Scientist: The target is an ASCH domain-containing protein from Piscirickettsiaceae, or possibly one domain of it: MKALIIKQPWVDLILSGKKTWEMRSRPTNIRGRIGIIEQGTGLIVGEVKVSYSMPFEANELSSSFYYRNHRIKDIDVLKKYRHAWVFEDAKRYEKPIPYKHPQGAVVWVNIGEPACDSARIKGQQP

The starting nanobody, numbered sequentially along its chain, is: QVQLVESGGGSVQPGESLRLSCQASGRISSLLFVAWYRQAPGKQRELVARIFNNGNTYYGDSAWGRFTISRDNTRNTVYLQMTSLNVEDTAVYYCNGFKVNRRAGGSDPEYWGRGTQVTVSS

Computed backbone of the complex, before any changes:
Amino acid sequence: MKALIIKQPWVDLILSGKKTWEMRSRPTNIRGRIGIIEQGTGLIVGEVKVSYSMPFEANELSSSFYYRNHRIKDIDVLKKYRHAWVFEDAKRYEKPIPYKHPQGAVVWVNIGEPACDSARIKGQQP
Amino acid sequence: QVQLVESGGGSVQPGESLRLSCQASGRISSLLFVAWYRQAPGKQRELVARIFNNGNTYYGDSAWGRFTISRDNTRNTVYLQMTSLNVEDTAVYYCNGFKVNRRAGGSDPEYWGRGTQVTVSS
Repeated sequence: MKALIIKQPWVDLILSGKKTWEMRSRPTNIRGRIGIIEQGTGLIVGEVKVSYSMPFEANELSSSFYYRNHRIKDIDVLKKYRHAWVFEDAKRYEKPIPYKHPQGAVVWVNIGEPACDSARIKGQQP
Repeated sequence: QVQLVESGGGSVQPGESLRLSCQASGRISSLLFVAWYRQAPGKQRELVARIFNNGNTYYGDSAWGRFTISRDNTRNTVYLQMTSLNVEDTAVYYCNGFKVNRRAGGSDPEYWGRGTQVTVSS
């Protein structure tokens, strides 16, 4: 599973379902469920489904019609981040999950099965 | 693959009306939205209007109060009804469609028509 690093207050808005559009400078080809990492905590605090991404014009995004999805008031941010990554089915975890932050990760983290070194090989207990 | 073909452009006098049509080769109901853009010579392309498949619309500042976007799924066509035209509305008008790609690594979800010329002159 991939996880996306997000800071507050956006984490709470996303996981409550109030913010369904994560505004980014580029589109995404990621689809399906992803984890949400709250920046600075070392924790995966929930998950969402990435459905698609779509482009917008900056002046369009300042409309109150679209504000309901992206929750951004700062027009300078909207001038720069004009791709909506559309999230559905947000779920906050009752118990956040610790993860090991890979060196240099800033946007995406791979939360796959651990590729343990030799300790996981053949018949040995973890 | 969706192809979009605009029609209905032409020359009119200030104060007159035109209706532009955008006909899709595929089902227009499969597009998340259809939009009209325009570009005058030497100017940046600007959004005129957008209609989502749920019927929600957005109008750019230049179109507000004068233009109406609508969709006819049975004719597979999106219309832009333009009224009270003035010289500043002279431009090439482009139809733009967006088809949601829900699978990773899919093709470009945007489609553009070739445009139709609208000229407003006395």

Colleague: Every structure and every effect on binding here is computed, not measured.

Scientist: Before I put N56H/F98S on the order sheet, does it hurt binding?

Colleague: Yes, predicted binding suffers badly. The binder's N56, in CDR2, rests against target F65, and its F98, in CDR3, covers target M54 and P55. The variant has no reliable pose. Replacing a large hydrophobic ring with serine could uncover that patch, though the histidine may share the blame. The starting sequence remains the working design.

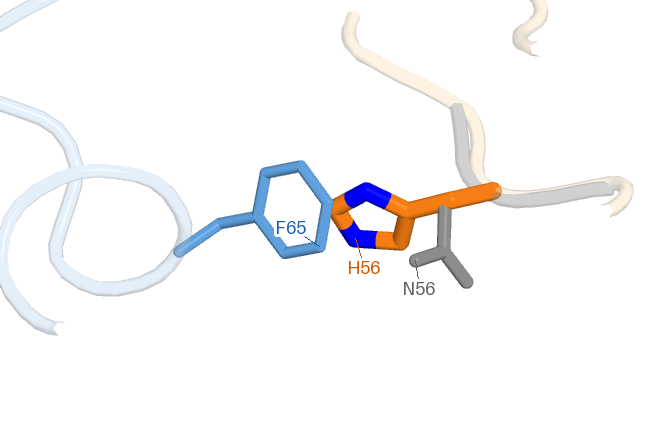
N56H near target F65, with the variant laid onto the earlier pose, the old side chain gray, the new one orange and the target blue. Throughout, dashed lines are the polar contacts of just the one model drawn; the text goes by what most predictions agree on, which may be fewer bonds.

Scientist: How does N101S/A104D change binding?

Colleague: It boosts predicted binding. In CDR3, S101 keeps the backbone hydrogen bond that N101 makes to target R31. D104 lies against R31 as the alanine does, but adds a hydrogen bond to its backbone. That may anchor the loop, although the edits aren't separated. Binder N56 loses its contact with target F65. Both edits enter the working design.

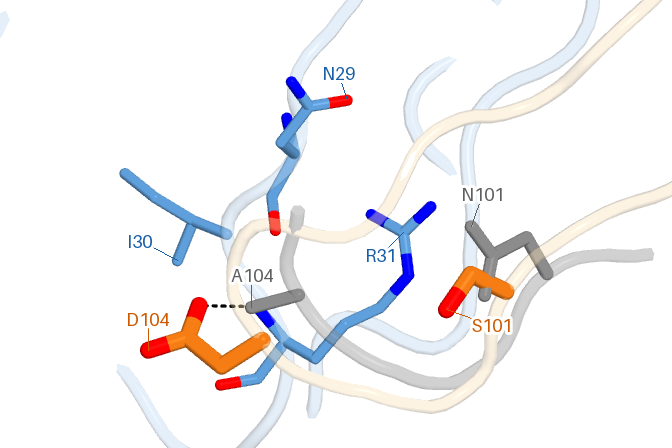
N101S/A104D beside target N29, I30 and R31.

Scientist: Hypothetically, would S30D/G106E make the binder worse or better?

Colleague: Much worse, by prediction. The binder's S30, in CDR1, has no lasting contact with the target, and its G106, in CDR3, only grazes target N29. With both made acidic, no dependable pose emerges. Those sparse contacts don't explain why, and neither edit is kept.

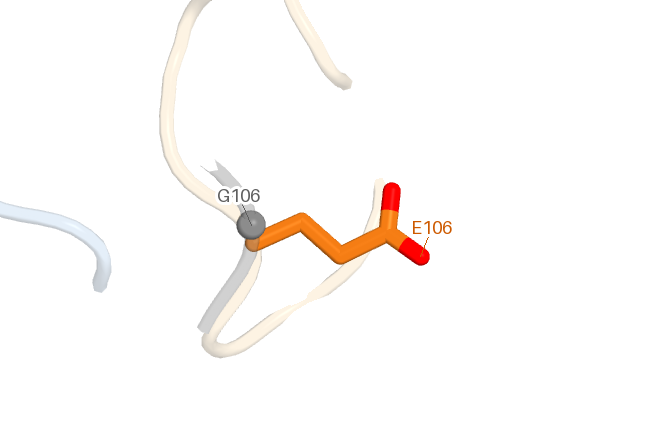
G106E, with no target residue close enough to draw.

Scientist: How's binding affected by S101Y/D108Y?

Colleague: Very negatively, in the prediction. Both CDR3 positions hold target R31, S101 through a backbone hydrogen bond and D108 through a salt bridge. With two tyrosines, the complex can't be placed reliably. They remove a complementary charge and may crowd the arginine, so the working design stands.

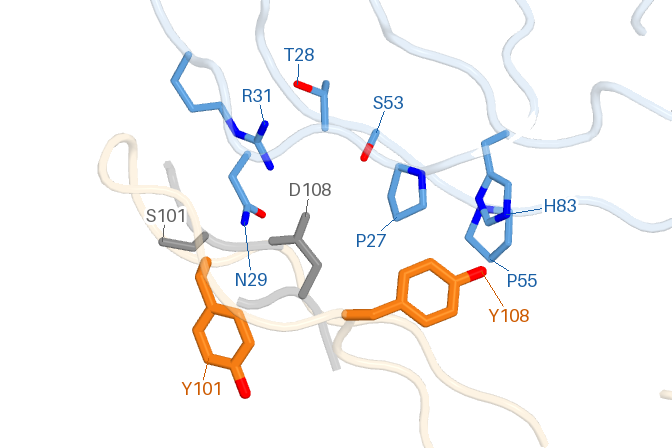
S101Y/D108Y amid target residues including N29, R31, S53 and P55.

Scientist: Is R103W/G106A an improvement over the working design?

Colleague: No, it's predicted to be a big step backward. In CDR3, R103 brushes target N29 and R31, and G106 brushes N29. The variant has no trustworthy pose. Added bulk might disturb the loop, but such light contacts can't establish a cause. Both edits are dropped.

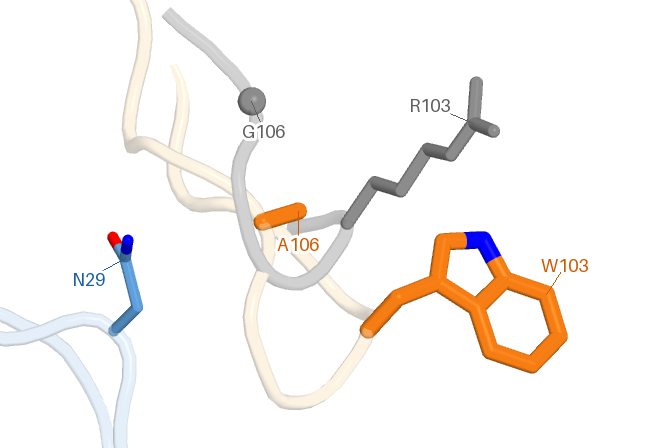
R103W/G106A near target N29.

Scientist: Before I order K99R/E110T, does it hurt binding?

Colleague: Yes, modelled binding suffers severely, and the pose becomes uncertain. Both sit in CDR3, where K99 makes no consistent target contact and E110 only skims target P55. The contacts offer little explanation, and the pair is set aside.

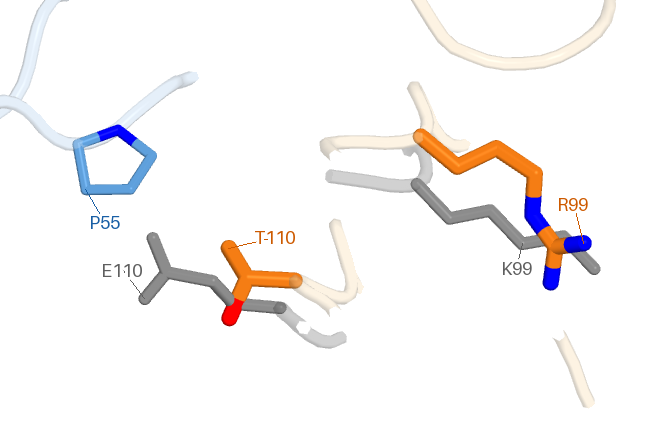
K99R/E110T near target P55.

Scientist: Briefly, what does Y58F/R102Y do to binding?

Colleague: It strengthens predicted binding. In CDR2, the working design's Y58 leans on target Y66, while F58, lacking the hydroxyl, sits against target E60 in a helix. In CDR3, Y102 takes over the arginine's contact with target Y52. An aromatic ring is a plausible partner for that tyrosine, but neither edit can be credited alone. Both are carried forward.

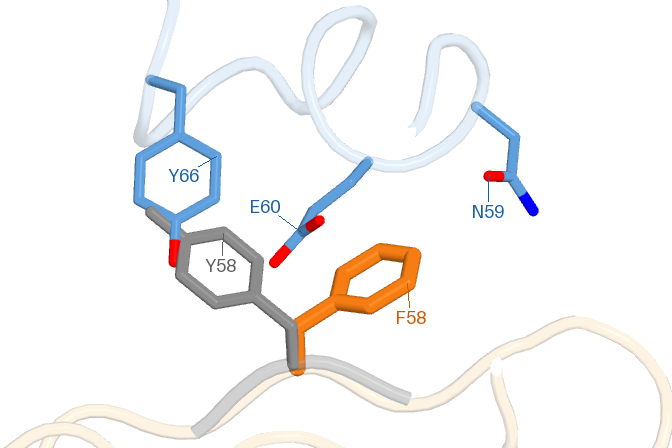
Y58F with target N59, E60 and Y66, the old binder laid onto the new pose.

Scientist: Would R103I/S107P make it worse or better?

Colleague: Far worse, the prediction says. In CDR3, I103 grazes target N29 and R31 just as the arginine does, and neither serine nor proline at 107 holds the target. The losses lie elsewhere: binder L32 leaves target M54, Y102 leaves target Y52, and framework Y37 loses its hydrogen bond to target E57. A change in loop shape may be shifting the binder. The working design stays.

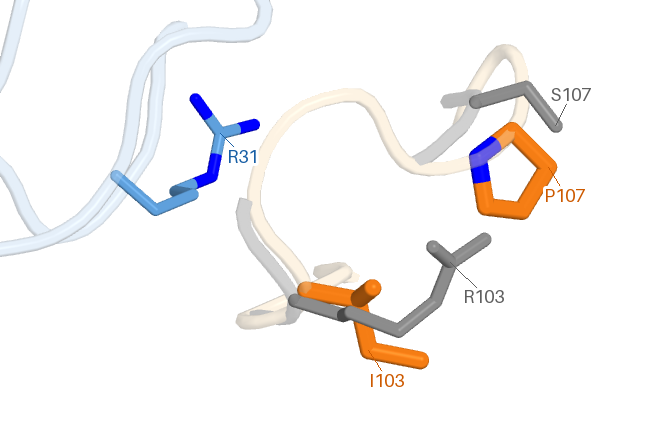
R103I/S107P near target R31.

Scientist: How's binding affected by V100A/G106E?

Colleague: Predicted binding falls sharply. The binder's A100 still meets target Y52, with less hydrophobic surface than valine offers, and E106 brushes target R31 as well as N29. The interface rearranges: binder F33 moves from target P55 to M54, and binder R50 and F58 pick up target F56 and F65, respectively. The L32 contact with target M54 and the Y37 bond to target E57 disappear. The smaller side chain may seat the binder differently. Neither edit is kept.

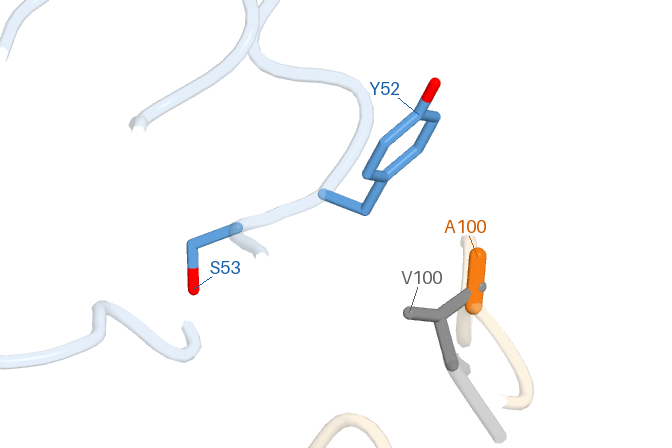
V100A beside target Y52 and S53.

Scientist: Does S107P/D108S improve on the working design?

Colleague: No, it's a large predicted setback. Binder P107 comes into light contact with target N29, and S108 replaces the salt bridge to target R31 with a hydrogen bond. Either the lost charge or proline's rigid backbone could matter, and this step can't distinguish them. The pair is dropped.

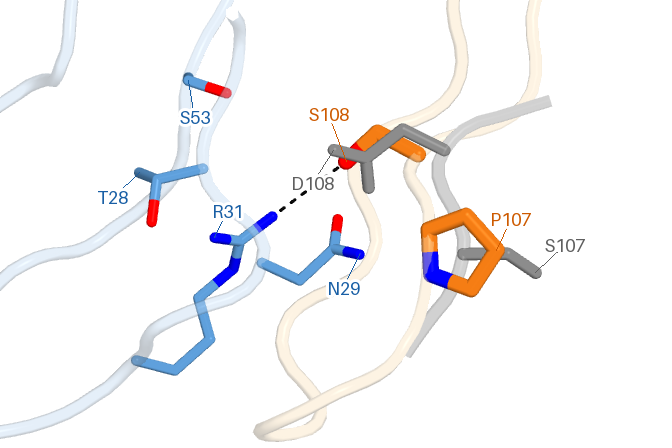
S107P/D108S with target T28, N29, R31 and S53.

Scientist: Before G106E/S107P goes on the order sheet, does it hurt binding?

Colleague: Yes, heavily, by prediction. Binder E106 skims target N29 and R31, and P107 skims N29. Meanwhile Y37 loses its bond to target E57, and Y102 comes off target Y52. Replacing flexible glycine and adding proline next door may restrict CDR3 too much. The working design is unchanged.

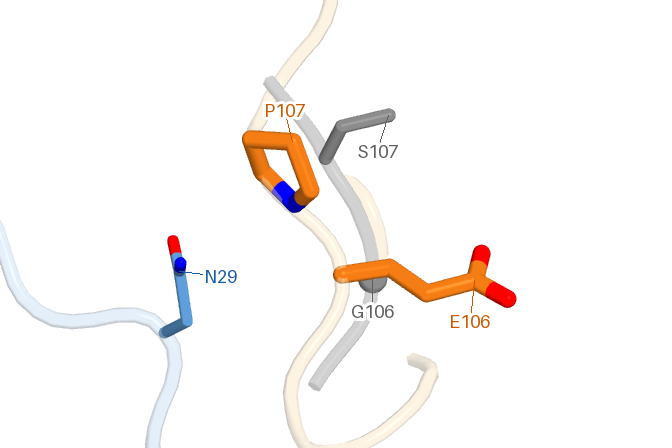
G106E/S107P near target N29.

Scientist: In short, how does S107P/E110T change binding?

Colleague: It erodes predicted binding substantially. Binder P107 just reaches target N29, and position 110 has no stable contact with either side chain. Binder F33 loses target P55, and the Y37 bond to target E57 goes again. Every proline variant so far fares badly, which casts suspicion on it, though it always has a partner edit. Neither edit stays.

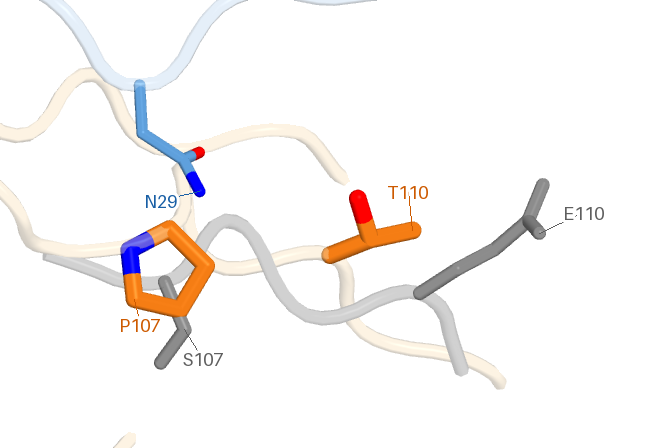
S107P/E110T near target N29.

Scientist: Hypothetically, is the binder worse or better with G106E/D108S?

Colleague: Better, in the prediction. Binder E106 lightly touches target N29 and R31, and S108 hydrogen-bonds to R31 in place of the salt bridge. Each edit appears earlier in poor variants with other partners, so neither is harmful in every setting. Together they move a negative charge along the loop, perhaps keeping it near R31 while allowing a better fit. Both join the working design.

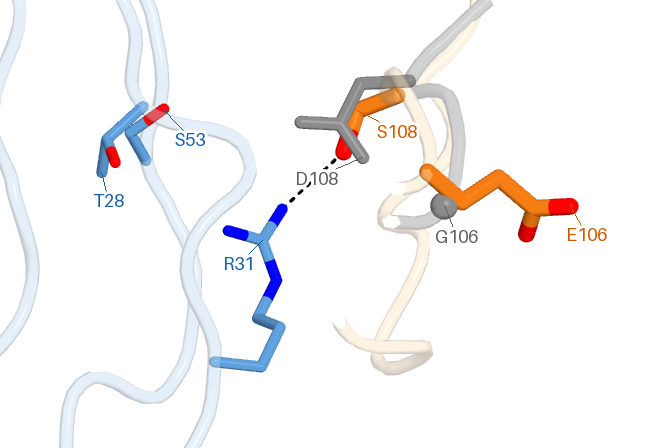
G106E/D108S with target T28, R31 and S53.

Scientist: How does K99R/P109Q affect binding?

Colleague: It doesn't really, as modelled. Neither CDR3 position engages the target consistently, before or after. K99R is tolerated here, so its earlier poor showing may reflect E110T or the different loop around it. With no gain, the working design stays.

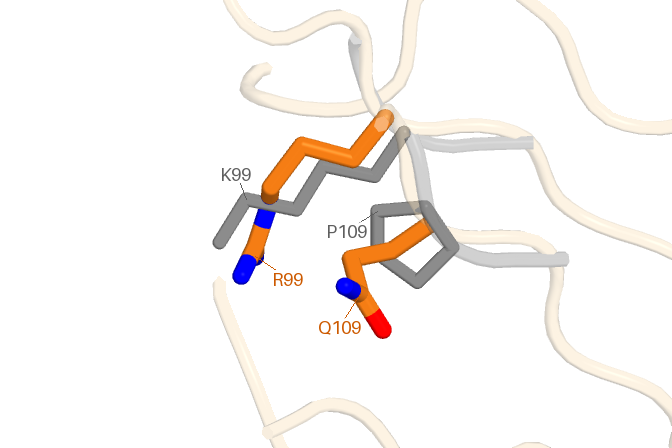
K99R/P109Q, with no target residue near enough to show.

Scientist: Is R103I/S107P an improvement on this working design?

Colleague: No, it's predicted to be on par. Binder I103 grazes target N29 and R31 like the arginine. S107 now hydrogen-bonds to N29, and proline exchanges that bond for a packing contact. The same pair is very costly before G106E/D108S, so those neighbors seem to change what the loop accommodates. It isn't adopted.

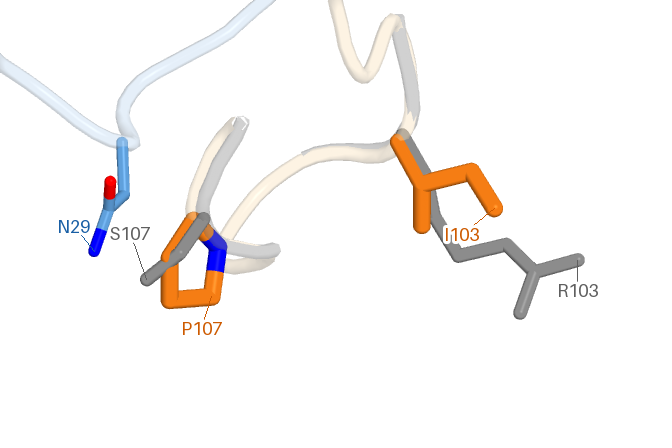
R103I/S107P beside target N29.

Scientist: Before I order V100I/S101G, does it hurt binding?

Colleague: Yes, predicted binding drops steeply. Binder V100 sits against target Y52, and S101 makes the backbone hydrogen bond to target R31. The variant yields no convincing pose. Isoleucine might overfill the space, or glycine might loosen the backbone that makes the bond. Both are left out.

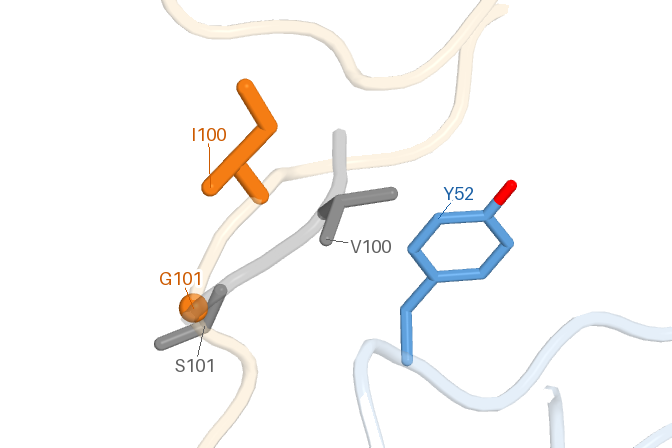
V100I/S101G beside target Y52.

Scientist: Which design is best overall?

Colleague: The one carrying Y58F/N101S/R102Y/A104D/G106E/D108S. It has a confidently modelled interface and is predicted to bind far better than the start: QVQLVESGGGSVQPGESLRLSCQASGRISSLLFVAWYRQAPGKQRELVARIFNNGNTFYGDSAWGRFTISRDNTRNTVYLQMTSLNVEDTAVYYCNGFKVSYRDGESSPEYWGRGTQVTVSS

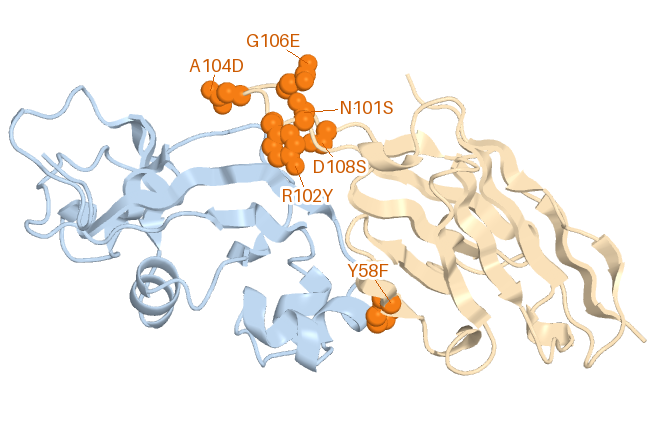
The whole final complex, with the target pale blue, the binder pale orange and side chains that differ from the start as orange spheres.

Scientist: So what does this target want from a binder?

Colleague: The predictions favor hydrophobic cover for the target's strand residues Y52, M54 and P55, supplied by binder L32, F33, F98 and V100. Alongside, binder F52 meets target F56, Y37 hydrogen-bonds to target E57, and R50 forms a salt bridge with target E60, against which L47 and F58 also rest.

At the target loop bearing N29 and R31, they favor small polar side chains and some negative charge. Binder S101, D104 and S108 hydrogen-bond to R31, with E106 nearby, while the G105 backbone and S107 bond to N29. A salt bridge from position 108 isn't essential.

They argue for caution about shrinking F98, resizing V100, or putting bulky aromatics at 101, 103 or 108, though each of those comes from a paired edit. Proline at 107 is tolerated only with both E106 and S108 present, and brings no predicted gain there. Above all, they favor choosing CDR3 residues in combination, because the same edit can fare very differently with different neighbors.